Mutating a minibinder against serine acetyltransferase

The target was serine acetyltransferase: MFENIRADLRAYAGDWGAQGFWVMVVYRFGRWRYGVRPALLRKLFSFIYKVLFKLVQIVTGIELPCEVVVGRNFVIDHFGGIVISGYAQFGDDCRIRNGVVVGLKNVSEPIAPVMGNNVDIGAGAKVLGNIRIGNNVVIGANAVVLIDVPDDSVAVGVPATIKKRKYAESREFS

The starting design was a 66-residue minibinder: ETYEEAKKRAEEAQKELARFRQENGYDFDGFDPPDDFDFDEQDKLEKRVREAFERVNELEYKIQNQ

The two are predicted to dock like this:
């Protein structure tokens, strides 16, 4: 837990006041409590987690439940309007921004996107449904992504269309 | 294993995880599982999804670089 939190703090450039960092602290605590062996102690930590999750969600407008699989160096820029389904999975070095929704396309199908490493999601983007996002992908601001996105690609527009990513483009979007 | 077979297996793994959560009383709110929820089984199913997904990525990379 604390090793992951220290790594998260470095990913936020030491800004312990960032709302995204505190969301990650609560997230890491939530995942850590799964491994608590004394059931009574785990129940106590689960109650604490539920309170902390709700407080952080209300204060920041960021919903990142501990069921989401999140890799190392997950960065949330800004805050507000962020909803991530517990069925979603992210690799390492992913970044999201305010207004990003990653979730179900249809509430009757509890399947959310699974993403690789180094996925950069622009503000307000919607990534929905039973889709695969590869490695080294940039999703443009306000894009609505409803199709698979291969490795080394850029997805932009409503509905999103896919373009091959070039080395210099990652610098332009960061 | 073909690219299409890998995609199908990845989809099946996702459905299995979803079914496991729903059948064991897991809410879509996602943060209040029952006290006897099998977290180890969930972890195993999550890993299966990740591994299937990595295989799909690997095969797609090979196809694009033929």
């Amino acid at each position: 837990m604390f090793e992951n939190i220290r790594a998260d703090l470095r990913a936020y450039a030491g800004d312990w006041g960032a709302q995204g960092f505190w969301v990650m602290v609560v997230y890491r605590f939530g995942r850590w409590r799964y491994g608590v062996r004394p059931a009574l102690l785990r129940k106590l930590f689960s109650f604490i987690y539920k309170v902390l999750f709700k407080l952080v969600q209300i204060v920041t407008g960021i919903e990142l439940p501990c069921e989401v699989v999140v890799g190392r160096n997950f960065v949330i820029d800004h805050f507000g309007g962020i909803v991530i389904s517990g069925y979603a999975q992210f690799g390492d070095d992913c970044r999201i921004r305010n207004g990003v929704v990653v979730g179900l396309k249809n509430v009757s199908e509890p399947i959310a996107p699974v993403m690789g490493n180094n996925v950069d999601i622009g503000a307000g983007a919607k990534v929905l449904g039973n889709i695969r996002i590869g490695n080294n992908v940039v999703i443009g601001a306000n894009a609505v992504v409803l199709i698979d996105v291969p490795d080394d690609s850029v997805a932009v527009g409503v509905p999103a269309t896919i373009k091959k990513r070039k080395y210099a483009e990652s610098r332009e979007f960061s | 294993e073909t690219y299409e077979e890998a995609k199908k297996r990845a989809e099946e793994a996702q459905k299995e995880l979803a079914r496991f959560r729903q059948e064991n009383g897991y809410d879509f709110d996602g943060f209040d599982p029952p006290d006897d929820f099998d977290f180890d089984e969930q972890d195993k199913l999550e890993k299966r999804v990740r591994e299937a997904f990595e295989r799909v990525n690997e095969l797609e990379y090979k196809i694009q670089n033929q």

Every binding outcome below is a prediction drawn from a modelled interface, so neither structures nor results were measured.

1. The first mutant changed Arg21 to Ile in binder helix 1 and Val56 to Met in helix 2. Arg21 had hydrogen-bonded to the backbone of target Glu67 and Gly86 and rested against Tyr87, while Val56 lay on target Arg132. The pair was predicted to bind worse. Met56 kept its contact, but Ile21 only grazed target Tyr87, so the lost hydrogen bonds, which a hydrocarbon side chain cannot make, were the likely cost.

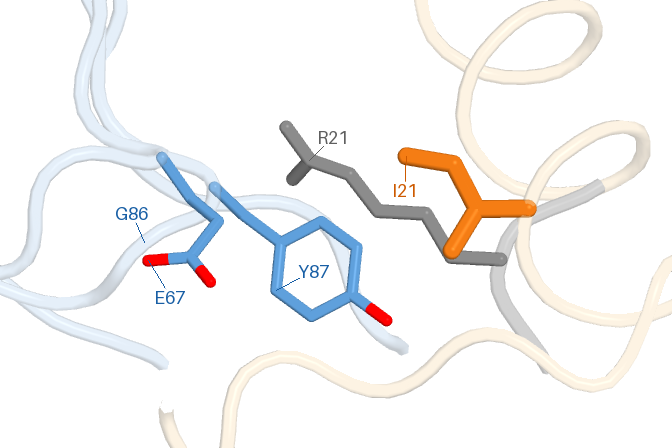
Arg21 to Ile beside target Glu67, Gly86 and Tyr87, with the old side chain gray, the new one orange and target residues blue. Throughout, dashed lines are the polar contacts of just the one model drawn; some don't hold up in repeat predictions, and the text doesn't count them.

2. Next came Asp32 to Thr in the binder's loop, with Phe53 to Met and Glu60 to Asp in helix 2. Asp32 had paired with target Lys50, Phe53 had covered target Val114, Met115 and Arg132, and Glu60 had salt-bridged that arginine and touched target Pro150. The modelled interaction hardly changed, and the starting sequence remained the working design. Thr32 met target Ser46, Met53 still reached target Val114 and Arg132, and Asp60 kept the bridge, suggesting that similar chemistry sufficed on helix 2.

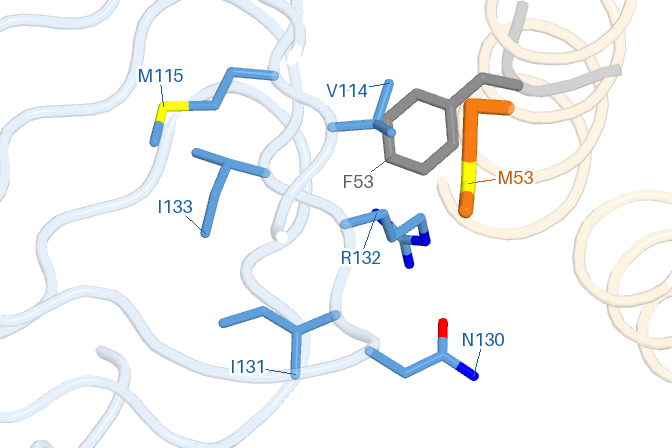
Phe53 to Met, with target residues including Val114, Met115 and Arg132.

3. This mutant combined Leu17 to Trp, Phe28 to Tyr and Val49 to Ile. On the helices, Leu17 had brushed target Gln89 and Val49 had leaned on it, while Phe28 in the loop lay against target Tyr87 and Pro110. The modelled interaction got weaker. Ile49 kept its contact and Trp17 reached target Tyr87, which Tyr28 now scarcely touched. The bulky indole may have competed with the loop, though no mutation was isolated.

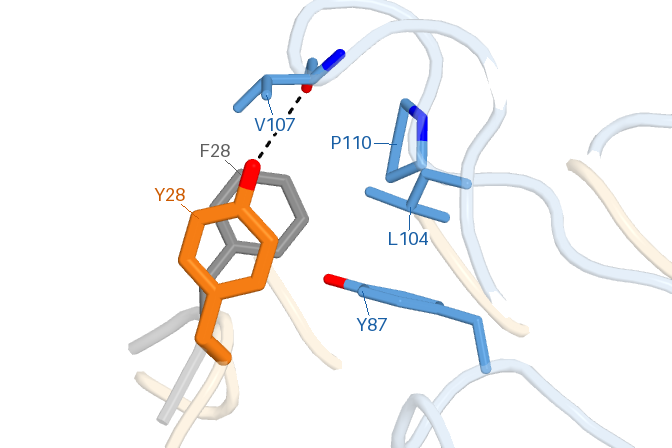
Phe28 to Tyr, with target Tyr87, Leu104, Val107 and Pro110.

4. Gln14 to Glu in helix 1 was paired with Asn57 to Thr in helix 2. Gln14 had hydrogen-bonded to the backbone of target Ala112 and touched Val114, and Asn57 had hydrogen-bonded to target Arg132. This mutant was predicted to bind far worse. It could not be placed reliably, leaving no contacts to interpret. Glutamate cannot donate a hydrogen bond as glutamine does, which is a plausible cause, but Thr57 may have contributed.

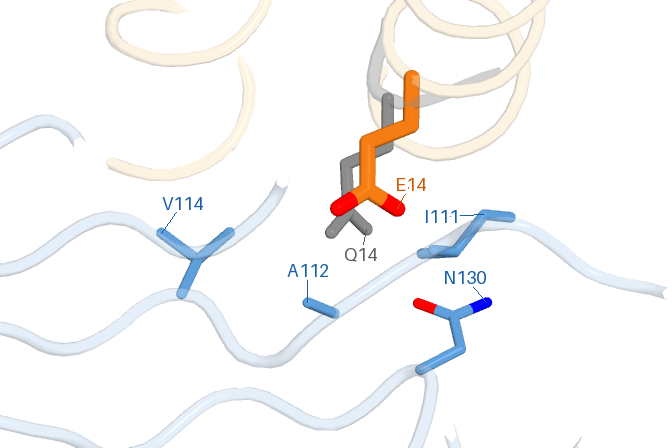
Gln14 to Glu, with target Ile111, Ala112, Val114 and Asn130.

5. Ala10 to Leu altered a helix 1 position that had no consistent contact with the target. The mutant was predicted to bind far better and became the working design. Leu10 itself only grazed target Arg132, while binder Lys7 gained a salt bridge to target Asp148 and binder Arg21 settled against target Glu67. Both gains had also appeared in mutant 3, so the contacts do not explain the size of the effect. Leucine may have improved the packing of the binder's helices.

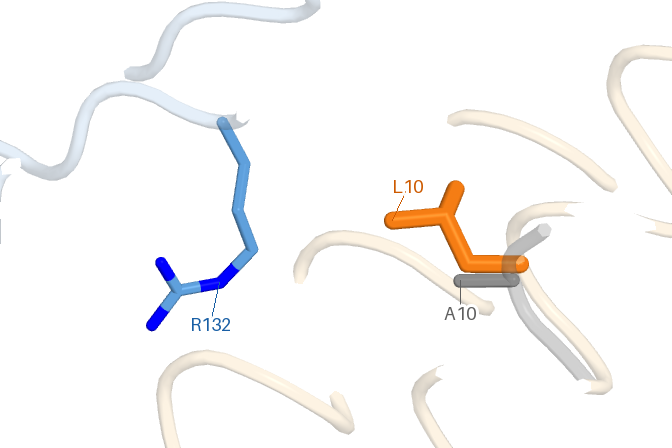
Ala10 to Leu near target Arg132.

6. Two side chains were shortened, Phe28 to Gly and Val56 to Ala. Phe28 by now only brushed target Glu63, and Val56 still lay on target Arg132. The modelled interaction got stronger, and both mutations were carried forward. Neither new residue made much contact, but binder Asp32, Asp35 and Asn57 picked up target Lys50, Lys43 and Asp151, respectively. Trading an underused ring for flexible glycine perhaps let the loop settle, although Ala56 could share the credit.

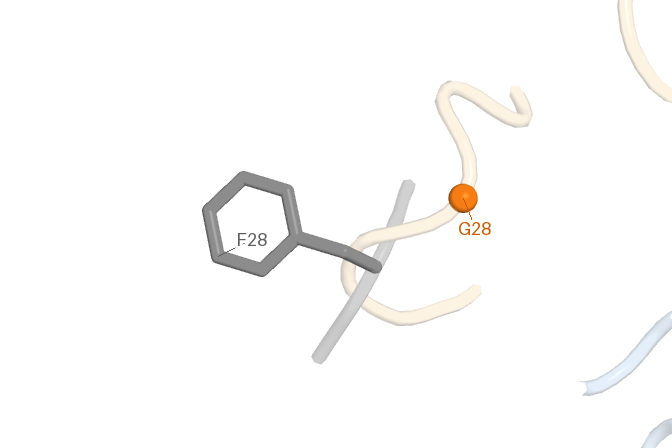
Phe28 to Gly, with no target residue near enough to be drawn.

7. Gln22 to Ser and Asn57 to Lys replaced an amide on each helix. Gln22 had hydrogen-bonded to target Tyr87, and Asn57 to target Arg132 and Asp151. Together they were predicted to be harmful. Lys57 found a hydrogen bond to target Asn135 and stayed against Asp151, but Ser22 made no lasting contact, and binder Asp32 lost its salt bridge. Serine was probably too short to reach the tyrosine, though its share of the loss is uncertain.

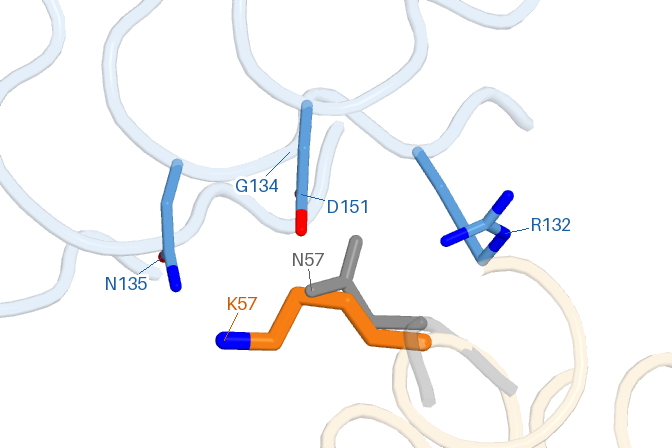
Asn57 to Lys, with target Arg132, Gly134, Asn135 and Asp151.

8. Gly30 to Val in the loop came with Phe53 to Leu. Gly30 had lightly touched target Glu67, while Phe53 spread over target Val114, Met115, Gly116, Arg132 and Ile133. The mutations were predicted to be harmless but offered no gain and were not kept. Val30 reached target Lys50 and the target's own Phe53, and binder Leu53 held target Val114, Met115 and Arg132. That patch apparently accepted another sizeable hydrophobic residue.

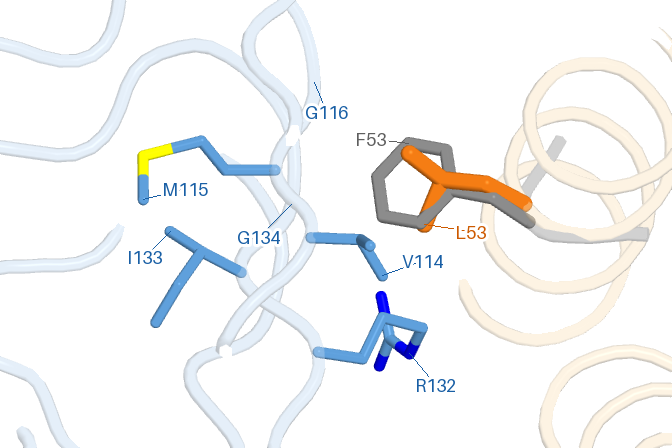
Binder Phe53 to Leu, with target residues including Val114, Met115, Arg132 and Ile133.

9. Glu11 to Leu changed a helix 1 residue that had only skimmed target Ile111 and Asn130. Predicted binding stayed about the same, and the working design kept Glu11. Leu11 settled onto target Ile111, but binder Lys15 lost its contact there, so one nonpolar contact seems to have replaced another.

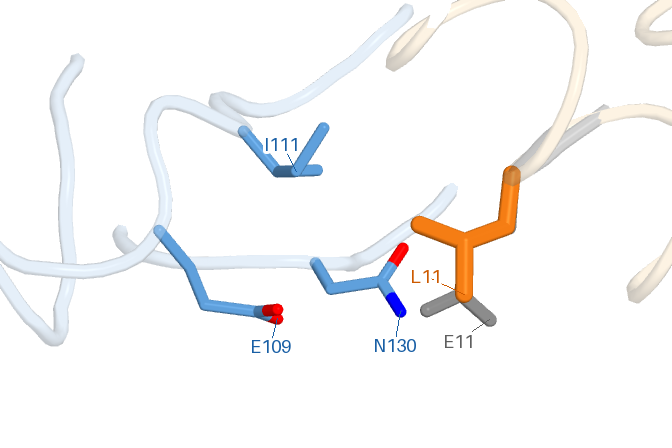
Glu11 to Leu, with target Glu109, Ile111 and Asn130.

10. This mutant carried Leu17 to Ala, Phe39 to Trp and Glu60 to Leu. Leu17 had brushed target Gln89, Phe39 early in helix 2 had lain against target Tyr34 and Arg42, and Glu60 had paired with target Arg132 beside Pro150. It was predicted to bind worse. Ala17 had no stable contact, Trp39 kept only target Tyr34, and Leu60 only target Pro150. Losing both arginine contacts may have mattered, but so might shrinking Leu17.

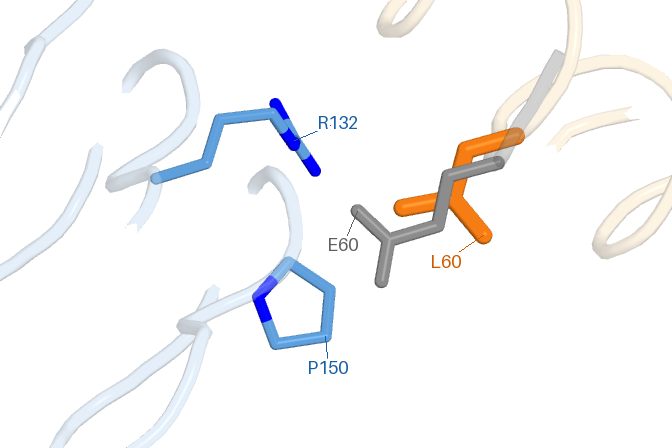
Glu60 to Leu beside target Arg132 and Pro150.

11. Tyr3 to Leu, Asp29 to Lys and Phe39 to Pro spanned both helices and the loop. Tyr3 had hydrogen-bonded to target Arg132, Asp29 had no regular partner, and Phe39 lay on target Tyr34 and Arg42. The set was predicted to be helpful and entered the working design. Leu3 only grazed target Arg132, and Pro39 sat on target Tyr34 and Gly35. Lys29 rested on target Phe53 and bonded through its backbone to target Lys50, despite the like charge of target Lys54 nearby. Binder Gly30 gained a backbone hydrogen bond to target Arg33, suggesting a better seated loop, though no single mutation can be credited.

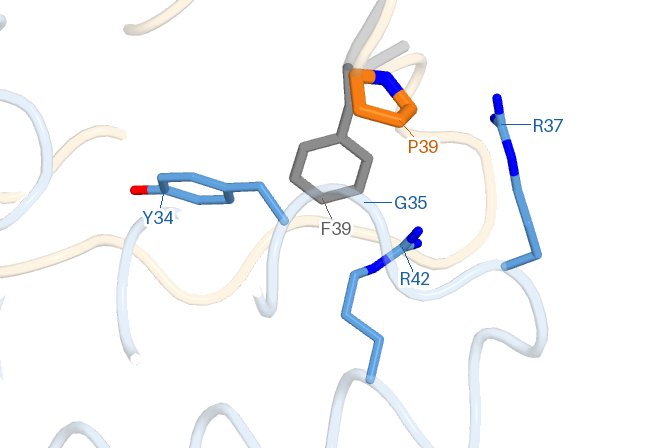
Phe39 to Pro, with target Tyr34, Gly35, Arg37 and Arg42.

12. Glu11 to Leu returned alongside Arg21 to Met and Tyr26 to Gly. Glu11 had touched target Ile111, Arg21 had bonded to the backbone of target Glu67 and Gly86, and Tyr26 in the loop had covered target Glu67 and Tyr87. The modelled interaction weakened. Leu11 kept its contact, Met21 lay on target Glu67 and Tyr87 without hydrogen bonds, and Gly26 hardly reached them. Since Leu11 had earlier been neutral alone, the other two were the likelier causes.

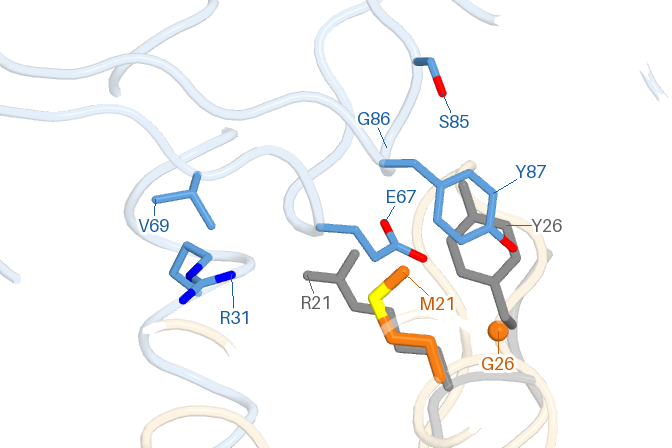
Arg21 to Met and Tyr26 to Gly, with target residues including Glu67, Gly86 and Tyr87.

13. Tyr26 to Gly was then combined with Gly28 to Ala and Phe53 to Ser. Tyr26 had rested on target Glu67 and Tyr87, Gly28 had skimmed target Glu63, Pro65 and Glu67, and Phe53 had filled the patch around target Val114. The result was predicted to bind worse. Gly26 lost contact, Ala28 just reached target Glu67, and Ser53 retained only target Val114, while binder Gln14 lost its bond to target Ala112. Removing two rings probably left too little packing surface.

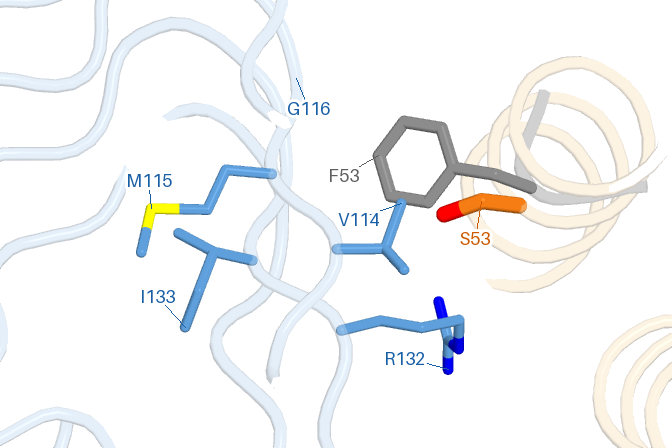
Binder Phe53 to Ser, with target Val114, Met115, Gly116, Arg132 and Ile133.

14. Gln22 to Tyr accompanied two loop mutations, Pro34 to Met and Phe37 to Gly. Gln22 had bonded to target Tyr87, the Pro34 backbone to target Arg42, and Phe37 had lain against target Tyr34 and Arg42. The combination was predicted to be harmful. Tyr22 and Gly37 made no lasting contacts, while Met34 touched target Tyr34 and formed backbone bonds to target Arg33 and Glu67. The loop appears to have shifted, with its new contacts failing to repay those lost.

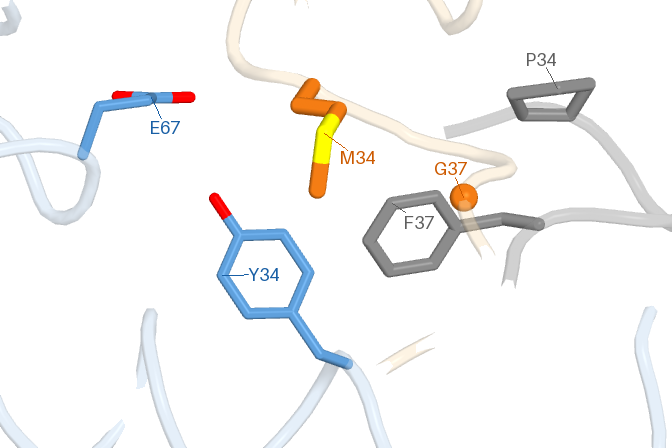
Pro34 to Met and Phe37 to Gly near target Tyr34 and Glu67, with the old binder laid onto the new pose.

15. Glu46 to Gln neutralized a helix 2 residue that had salt-bridged target Arg31 and touched Val69. The modelled interaction became weaker. Gln46 still touched target Val69 and hydrogen-bonded to Arg31, though binder Gln22 lost its bond to target Tyr87. Because the two side chains are nearly the same size, this single mutation points to the charge as the useful feature.

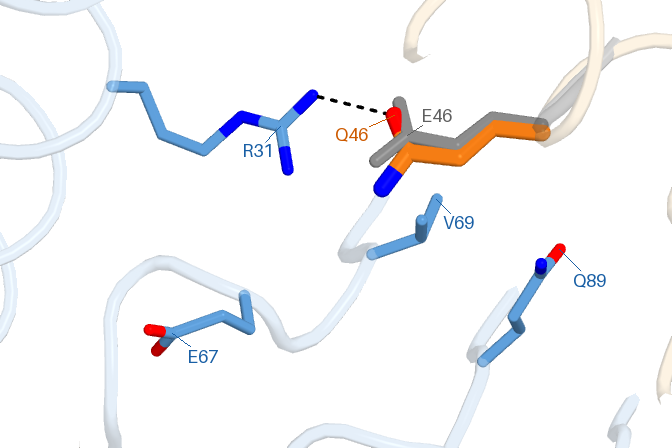
Glu46 to Gln, with target Arg31, Glu67, Val69 and Gln89.

16. The loop received Gly28 to Ile, Phe31 to Asp and Asp35 to Asn. Gly28 had made only glancing contacts. Phe31 had lain on target Tyr34 and Glu67, with backbone bonds to both and to Arg33, while Asp35 had met target Ala39 and Arg42. This mutant was predicted to bind worse. Ile28 had no stable partner, and Asp31 and Asn35 only brushed the target. Placing a carboxylate near target Glu67 in place of a ring may have unseated the loop.

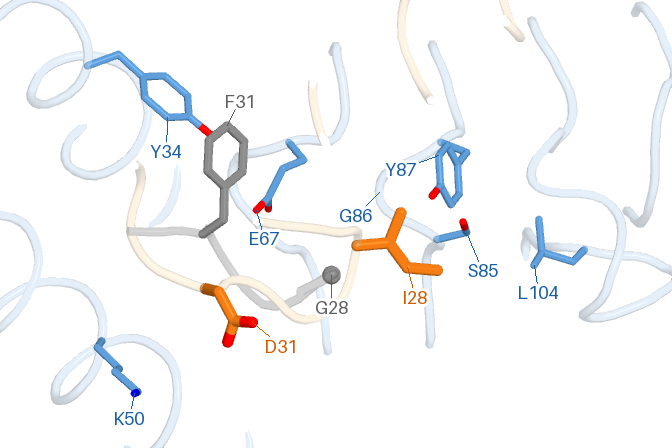
Phe31 to Asp and Gly28 to Ile, with target residues including Tyr34, Lys50, Glu67 and Tyr87.

17. Phe37 to His was tested with Glu46 to Tyr. Phe37 had leaned on target Tyr34 and Arg42, and Glu46 had paired with target Arg31. The mutations were predicted to be harmful. His37 kept both neighbours and added a bond to the backbone of target Tyr34, and Tyr46 hydrogen-bonded to target Arg31 and the Glu67 backbone. As in mutant 15, neutral hydrogen bonds seemingly could not replace the salt bridge, though His37 was not tested alone.

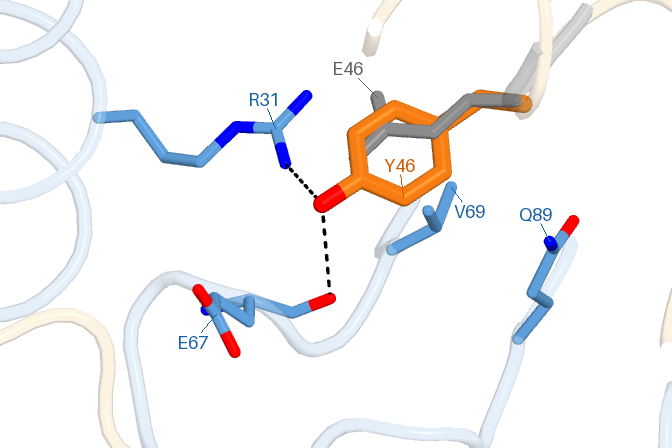
Glu46 to Tyr, with target Arg31, Glu67, Val69 and Gln89.

18. Asn57 to Met and Gln64 to Ala both fell late in helix 2, where Asn57 had bonded to target Asp151 and Gln64 had touched target Pro150. Predicted binding was essentially unchanged, and neither was kept. Met57 made only glancing contacts, Ala64 had no lasting one, and binder Glu60 lost its bridge to target Arg132. These polar contacts therefore seem to have contributed little.

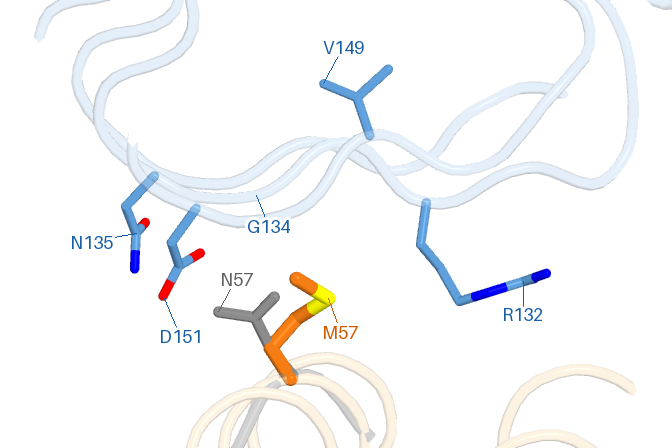
Asn57 to Met, with target residues including Arg132, Val149 and Asp151.

The best design was mutant 11, which carried Tyr3 to Leu, Ala10 to Leu, Phe28 to Gly, Asp29 to Lys, Phe39 to Pro and Val56 to Ala. It was predicted to bind far better than the start, with a confidently modelled interface.

Its sequence was: ETLEEAKKRLEEAQKELARFRQENGYDGKGFDPPDDFDPDEQDKLEKRVREAFERANELEYKIQNQ

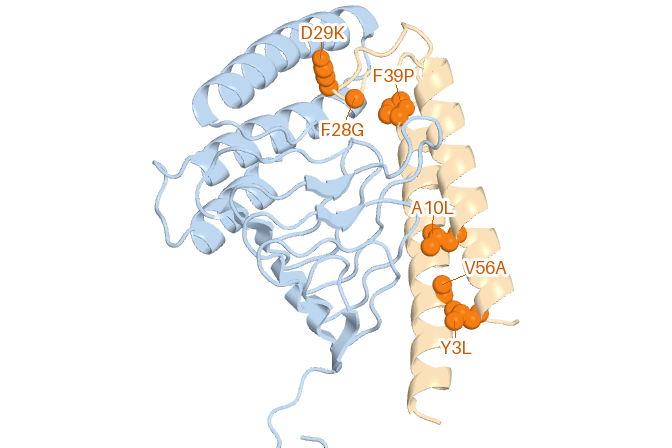
The final complex, with the target pale blue, the binder pale orange and side chains that differ from the start as orange spheres.

On binder helix 1, the predictions favor leucine at position 10, the only gain traced to a single mutation. They also favor hydrogen-bond donors facing the target's backbone, with Gln14 at target Ala112 and Arg21 at target Glu67 and Gly86, although both were changed only alongside other residues. On helix 2 they favor a negative charge at 46, opposite target Arg31, and a large hydrophobic residue at 53 over target Val114 and Arg132, where Phe, Met and Leu all served.

In and beside the binder's loop, the preferred combination was glycine at 28, lysine at 29 and proline at 34 and 39, with aromatic rings at 26, 31 and 37 covering target Tyr87, Glu67, Tyr34 and Arg42. Binder positions 11 and 64 looked tolerant. The predictions argue against neutralizing Glu46 and, less directly, against acids at 14 or 31, nonpolar replacements for Arg21, and cutting the contacting rings down to glycine or serine.